Designing a minibinder against an archaeal DsrE family protein

The target is a DsrE family protein from Archaea, or possibly one domain of it.

Target sequence: MCGKLLVVILSGDDQYKVQWGLRLALNSYRHPYGEKLVDDVKVLLFGLGCSIVNPKMPYYEKFKERINALTDASVEVATCVSIVKQINLEEESKVLGIKLVHASVYTSQCVSEGYTIMTF

Starting binder sequence: MLEYLKEKVKNMDRFSKDELEALFYQLIAYDNQLETQIFDAEIEMIQLRRSGRANSSRYRRLEREAATLKRRLETVHALGRRVVRRLKQ

A model of the two together, with the target as the first chain:
Amino acid sequence: MCGKLLVVILSGDDQYKVQWGLRLALNSYRHPYGEKLVDDVKVLLFGLGCSIVNPKMPYYEKFKERINALTDASVEVATCVSIVKQINLEEESKVLGIKLVHASVYTSQCVSEGYTIMTF
Amino acid sequence: MLEYLKEKVKNMDRFSKDELEALFYQLIAYDNQLETQIFDAEIEMIQLRRSGRANSSRYRRLEREAATLKRRLETVHALGRRVVRRLKQ
């Protein structure tokens, strides 16, 4: 038994923070050596992190690859519905299997359920 | 470093739990190093493509380097799975 982790991707303009945050989320739940290090992992794209699903972003294919690995491992990936509507990335998010949520409500629910929050 | 880790895994049947845990952390550290090197190469390749330099000798060198590092990473993953199985015995 371990804890529960919510990884929040805020720095969508920093490809290294995005890469490390998504990698930590995946490896915590499905480590390449066959370990499950935490009981549950969720990922929230928020702020500039909502834009990593934009196909015009220079590192889109790498971020898409990481998001697909997360959803393939059954890690829930969510994004802020208000932001993706404002920046017209709602469909791009849905196509990748990303859940549209109200970020403050979603985060508060994770806190009440005992998730430790890490931001990138 | 890869050959060193291969040899330690080959001989790990006699390792104590502490030695197995040390080997596990060495594999994790090298894993992280390889992942960083791969991502750095891929980032530079993307930058070269966007500046019209995708047919440069530097781009081809980075491509070969990334491919080599990815093969090494897969070997490290296989070693890591073996060490984890041994730790669970």

Nothing was tested in the laboratory, so all structures and effects on binding are computed predictions.

Round 1. E35Q+I46M changed the binder's second helix, where Glu35 formed a salt bridge with target Arg23 and Ile46 packed against target Tyr59. The pair likely made a far looser binder than the starting design, which remained the reference. The variant could not be placed reliably on the target. Glutamine resembles glutamate in shape but lacks its charge, so losing the salt bridge was a plausible cause, although Met46 may have contributed.

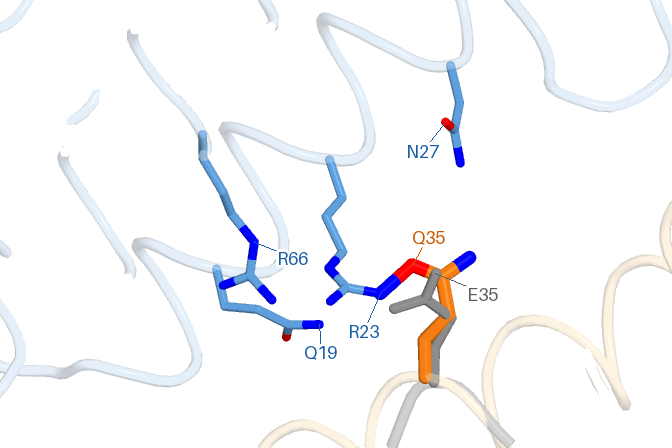
E35Q near target Gln19, Arg23 and Arg66, with the old side chain gray, the new one orange and target residues blue. Each close-up shows one of several predicted models, with close polar atoms joined by dashes; the text goes by what most predictions agree on, which may be fewer bonds.

Round 2. M12I+F24R replaced Met12, a first-helix residue with no lasting target contact, and Phe24, which lay against Tyr33 in a target loop. With these substitutions, binding was likely to be better, and the variant became the reference. Ile12 stayed out of the interface, while Arg24 formed a salt bridge with the target's Glu35. Giving that acidic loop residue a positive partner probably explained the gain, though Arg24 was not tried alone.

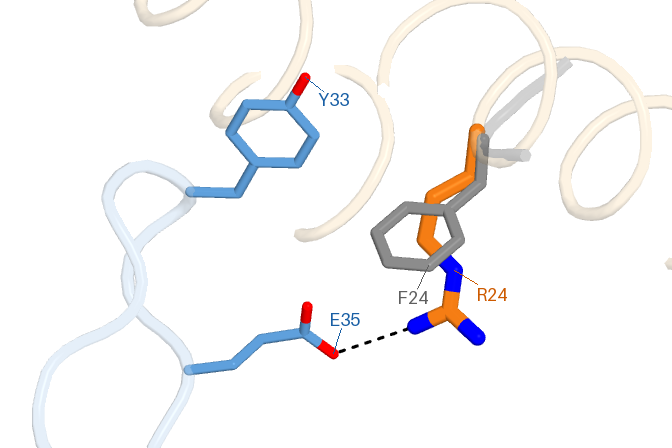
F24R beside target Tyr33 and Glu35.

Round 3. F39L+G80A altered Phe39, whose ring packed against Gln15, Tyr16 and Gln19 on a target helix, and Gly80, which grazed target Tyr33 from the binder's third helix. The model indicated severely impaired binding, with no dependable bound arrangement. Leucine is hydrophobic but lacks the broad, flat face that may be needed to cover three residues at once. The added methyl group at position 80 could also have interfered.

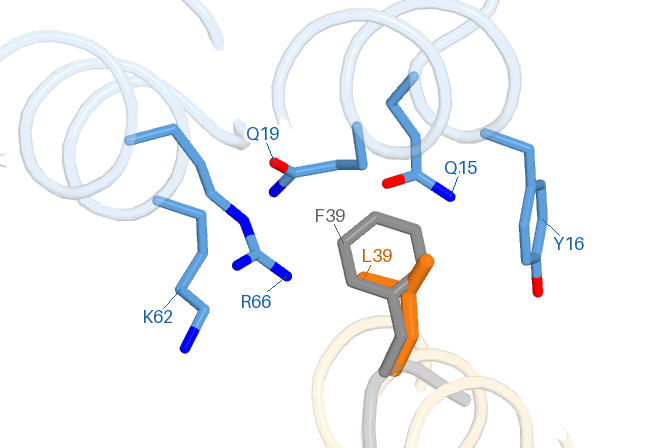
F39L among target Gln15, Tyr16, Gln19, Lys62 and Arg66.

Round 4. E35Q+G80D changed the binder glutamate paired with target Arg23 and the glycine at the edge of target Tyr33. The calculations suggested much poorer binding, and the variant found no convincing position on the target. A second setback involving Gln35 strengthened the case for a negative charge there. However, aspartate beside the target's aromatic ring might have been unfavorable in itself.

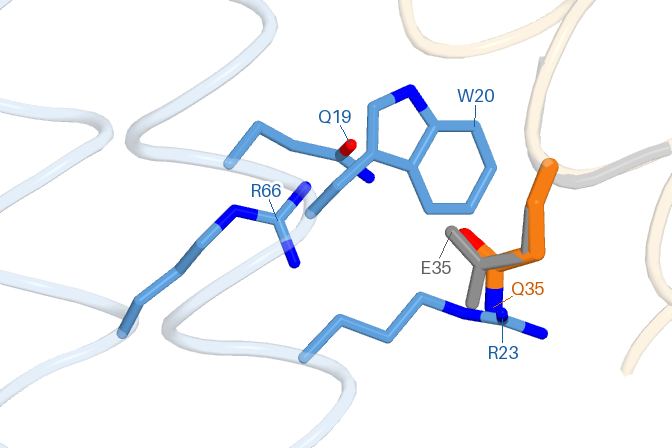
E35Q laid onto the reference pose, near target Gln19, Trp20, Arg23 and Arg66.

Round 5. H77Y+G80Y put two tyrosines on the third helix, where His77 had rested on target Pro32 and Gly80 had lightly touched target Tyr33. The predicted outcome was a large loss of affinity, and the binding geometry was uncertain. Going from no side chain to a bulky ring at position 80 may have crowded the target loop, though the two substitutions could not be separated.

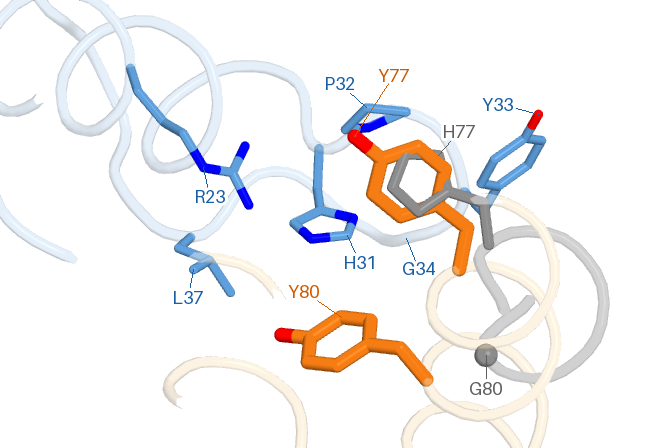
H77Y+G80Y beside target His31, Pro32, Tyr33 and Gly34.

Round 6. R24A+Q47E replaced Arg24, the partner of target Glu35, and Gln47, which in this reference only brushed target Tyr59. Together they likely made a looser binder, so the reference was kept. Ala24 had no stable target contact. Glu47 hydrogen-bonded to Tyr59, and binder Lys88 picked up a salt bridge with target Glu35. These additions apparently failed to compensate for the missing arginine.

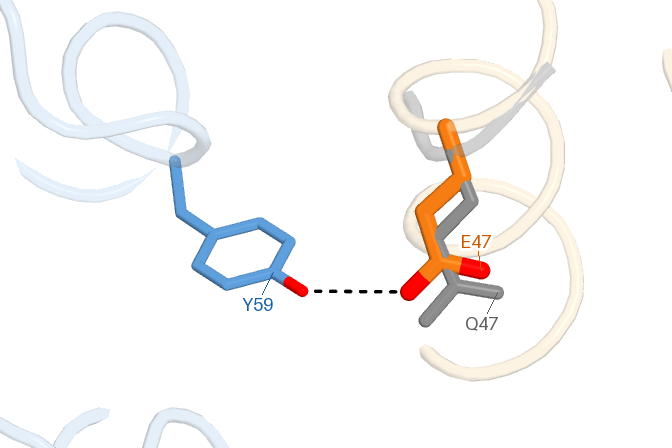
Q47E beside target Tyr59.

Round 7. F39E+I46Y substituted the binder ring covering target Gln15, Tyr16 and Gln19, and the isoleucine resting on target Tyr59. With both in place, binding was expected to be far poorer, and no trustworthy complex emerged. Glutamate offers little packing surface and is costly to shield from water, making it a likely misfit for the phenylalanine's site. The larger side chain at position 46 was another possible burden.

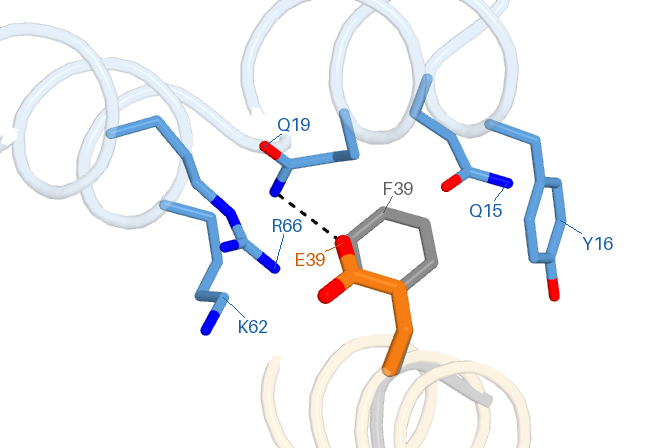
F39E facing target Gln15, Tyr16 and Gln19.

Round 8. I43L+H77F changed Ile43, which packed against target Gln15 and Tyr59, and His77, which lay on target Pro32. The model returned essentially unaltered binding, and the reference stood. Leu43 kept both contacts and added target Tyr16, Phe77 reached both Pro32 and Tyr33, and binder Ile28 gained a backbone hydrogen bond with Tyr33. The extra contacts brought no evident benefit. Tolerance of phenylalanine at 77 did point to Tyr80 as the likelier problem in round 5.

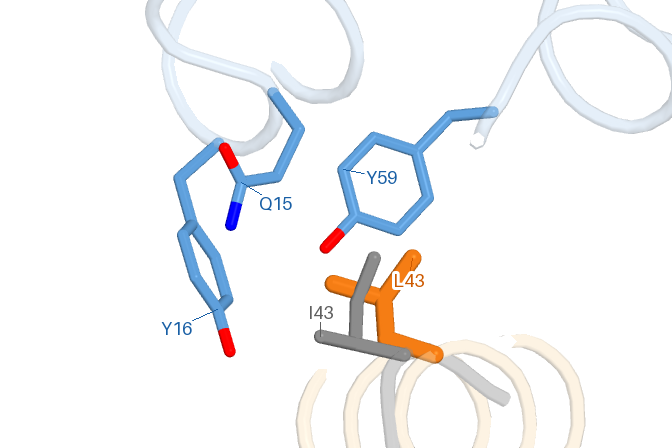
I43L among target Gln15, Tyr16 and Tyr59.

Round 9. I43M+Q47E revisited two binder positions near target Tyr59, where Ile43 packed on that ring and on target Gln15 while Gln47 made only glancing contact. The calculations suggested roughly unchanged binding, so neither substitution was adopted. Met43 kept the packing and extended to target Lys62, and Glu47 again hydrogen-bonded to Tyr59. Position 43 seemed to accept several medium-sized hydrophobic side chains. Since Glu47 appeared harmless here, R24A was the more probable cause of the decline in round 6.

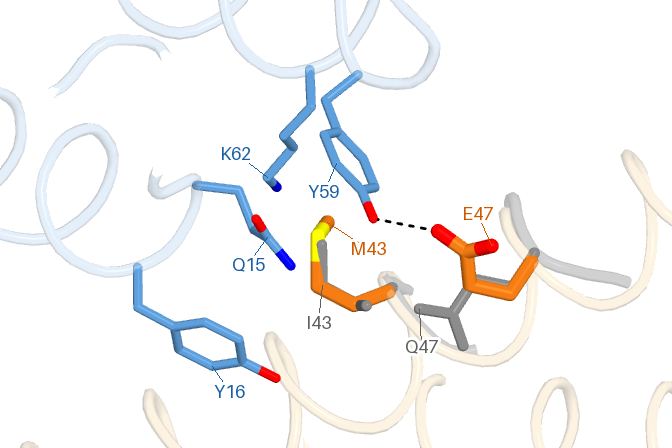
I43M+Q47E near target Gln15, Tyr16, Tyr59 and Lys62.

Round 10. D31K+F39Q replaced Asp31, which formed a salt bridge with target Arg23 and a hydrogen bond with target Tyr33, along with Phe39, the ring over target Gln15, Tyr16 and Gln19. The prediction was a steep loss of affinity, without a credible binding mode. Lysine would set a positive charge against Arg23, and glutamine would give up the aromatic packing. Either might have been enough.

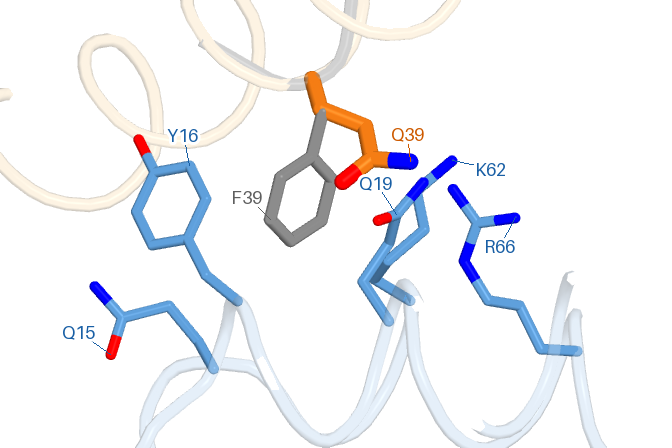
F39Q laid onto the reference pose, facing target Gln15, Tyr16 and Gln19.

Round 11. D40L+I46L introduced leucines in place of Asp40, which hydrogen-bonded to target Tyr16, and Ile46, which packed on target Tyr59. The result was likely a much looser binder than the reference. Both leucines still lay against their respective tyrosines, but Leu40 could not make the hydrogen bond. That was the clearest change, suggesting that hydrophobic contact was a poor replacement for a polar partner to Tyr16, although the altered branching at position 46 may also have mattered.

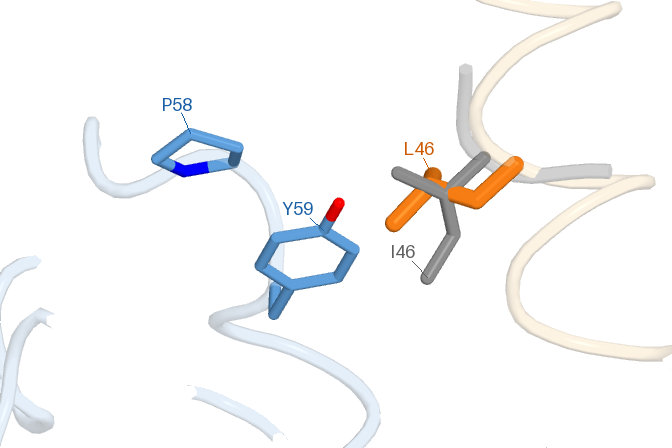
I46L beside target Pro58 and Tyr59.

Round 12. N32L+I46Y changed Asn32, a hydrogen-bond partner of target Arg23, and Ile46, the neighbor of target Tyr59. Binding was likely to be poorer with this pair, and it was set aside. Leu32 packed on target Trp20 instead of bonding to Arg23. Tyr46 covered target Pro58 and Tyr59, while binder Arg50 lost its contact with Pro58. The new packing apparently did not repay these losses. Because a bound arrangement survived with Tyr46, Glu39 looked like the main liability in round 7.

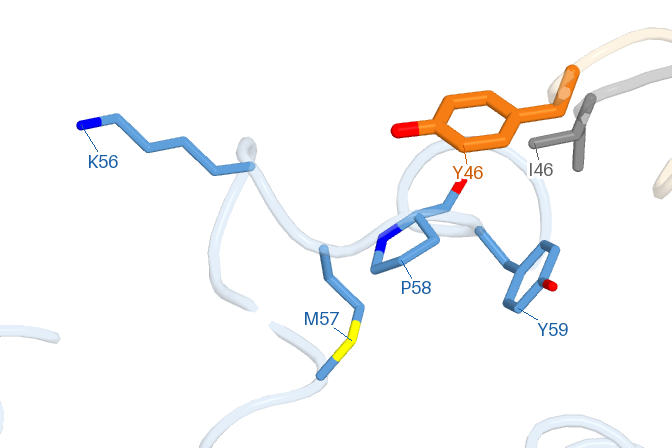
I46Y against target Lys56, Met57, Pro58 and Tyr59.

Round 13. R24D+R50M exchanged two arginines on the binder's second helix, Arg24 pairing with target Glu35 and Arg50 leaning on target Pro58. The model pointed to heavily impaired binding and could not settle on a complex. Asp24 would face a like charge on the target, turning attraction into repulsion. This fitted the milder predicted decline with neutral alanine there, though the share due to Met50 was unknown.

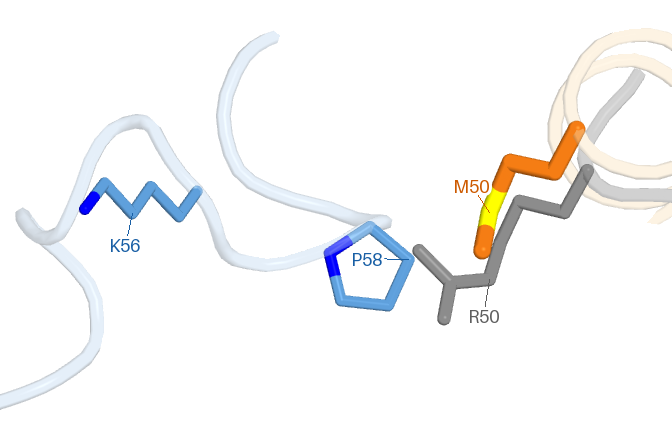
R50M near target Lys56 and Pro58.

Round 14. L27E+D40L altered Leu27, which packed on target Tyr33 and shared a backbone hydrogen bond with it, and Asp40, the hydrogen-bond partner of target Tyr16. The calculations indicated far poorer binding, with the binder's placement left in doubt. Leu40 had already appeared in one large predicted loss, and Glu27 probably added to the cost by putting a charge where a nonpolar surface had covered the tyrosine.

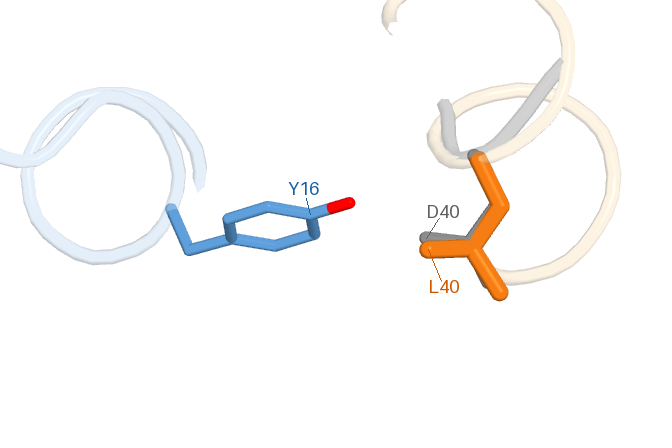
D40L laid onto the reference pose, beside target Tyr16.

Round 15. Q26E+I28E added two glutamates to the second helix, where Gln26 had no persistent target contact and Ile28 packed on target Tyr33. The predicted outcome was a gain of affinity, and this variant became the reference. Glu26 remained clear of the target. Glu28 kept the packing on Tyr33 and added a hydrogen bond to target His31, making it the likelier contributor. Glutamate can pack through its carbon stem while its tip reaches a polar partner.

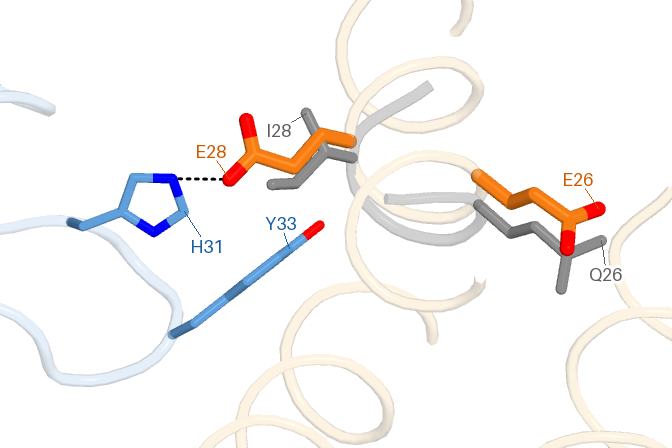
Q26E+I28E, with target His31 and Tyr33.

Round 16. F39A+V84I changed Phe39, now touching target Lys62 as well as Gln15, Tyr16 and Gln19, and third-helix Val84, which packed on target Tyr33 and Glu35. The pair likely made a far looser binder than the reference. Ile84 preserved the valine's contacts, whereas Ala39 lost hold of the target. The hydrogen bonds from binder Asp31 to Tyr33 and from binder Gln47 to target Tyr59 also vanished, suggesting that the ring helped seat the whole helix.

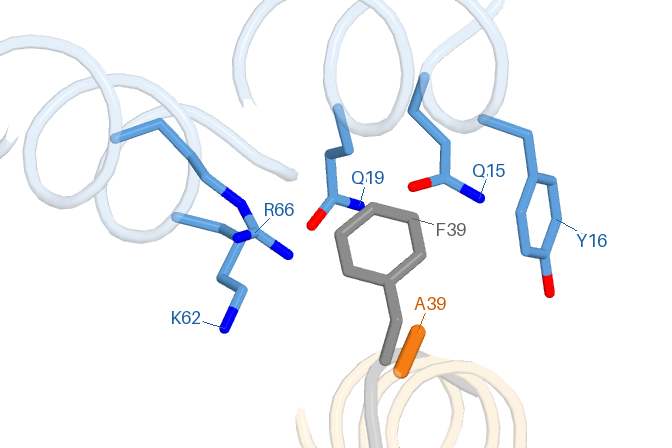
F39A among target Gln15, Tyr16, Gln19, Lys62 and Arg66.

Round 17. T36A+L73Q replaced Thr36, which skimmed target Trp20, and Leu73, a third-helix residue with no consistent target contact. With these substitutions, binding was expected to be better, and the variant became the reference. Ala36 and Gln73 only grazed target Trp20 and Arg23, respectively. However, binder Glu35 gained a hydrogen bond to target Gln19 and packing against Trp20. A smaller neighbor may have let it settle closer, but the contacts did not reveal which substitution was responsible.

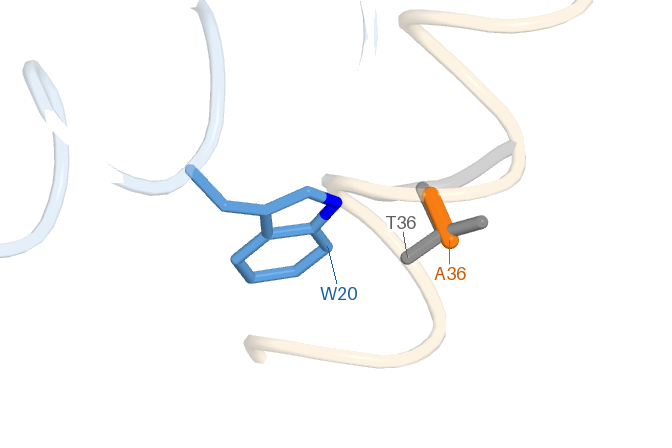
T36A beside target Trp20.

The round 17 design was the best overall, carrying M12I+F24R+Q26E+I28E+T36A+L73Q. Its interface was modelled with confidence, and its predicted binding was far better than that of the starting design.

Final binder sequence: MLEYLKEKVKNIDRFSKDELEALRYELEAYDNQLEAQIFDAEIEMIQLRRSGRANSSRYRRLEREAATLKRRQETVHALGRRVVRRLKQ

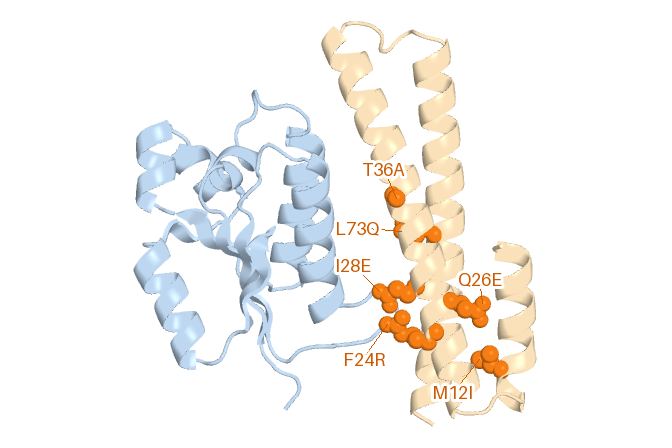
The final complex, with the target pale blue, the binder pale orange and side chains that differ from the start shown as orange spheres.

Because substitutions came in pairs, preferences at single positions remained inferences. Against the target's helices, the predictions favored an aromatic ring at binder position 39, since every variant replacing that phenylalanine fared much worse. They also favored acidic Asp31 and Glu35 with polar Asn32 around target Arg23, and Asp40 as a hydrogen-bond partner for target Tyr16. Binder Glu42 paired with target Lys62 but was never varied.

Along the target loop from His31 to Glu35, the predictions favored a positive side chain at binder position 24, a hydrophobic one at 27, a hydrogen-bonding glutamate at 28 and glycine at 80, with histidine or phenylalanine acceptable at 77. Near target Tyr59, they favored keeping Ile46, while allowing isoleucine, leucine or methionine at 43 and glutamine or glutamate at 47. They argued against removing the ring at 39, neutralizing or reversing paired charges, crowding the Tyr33 loop, and trading hydrogen bonds for hydrophobic contact.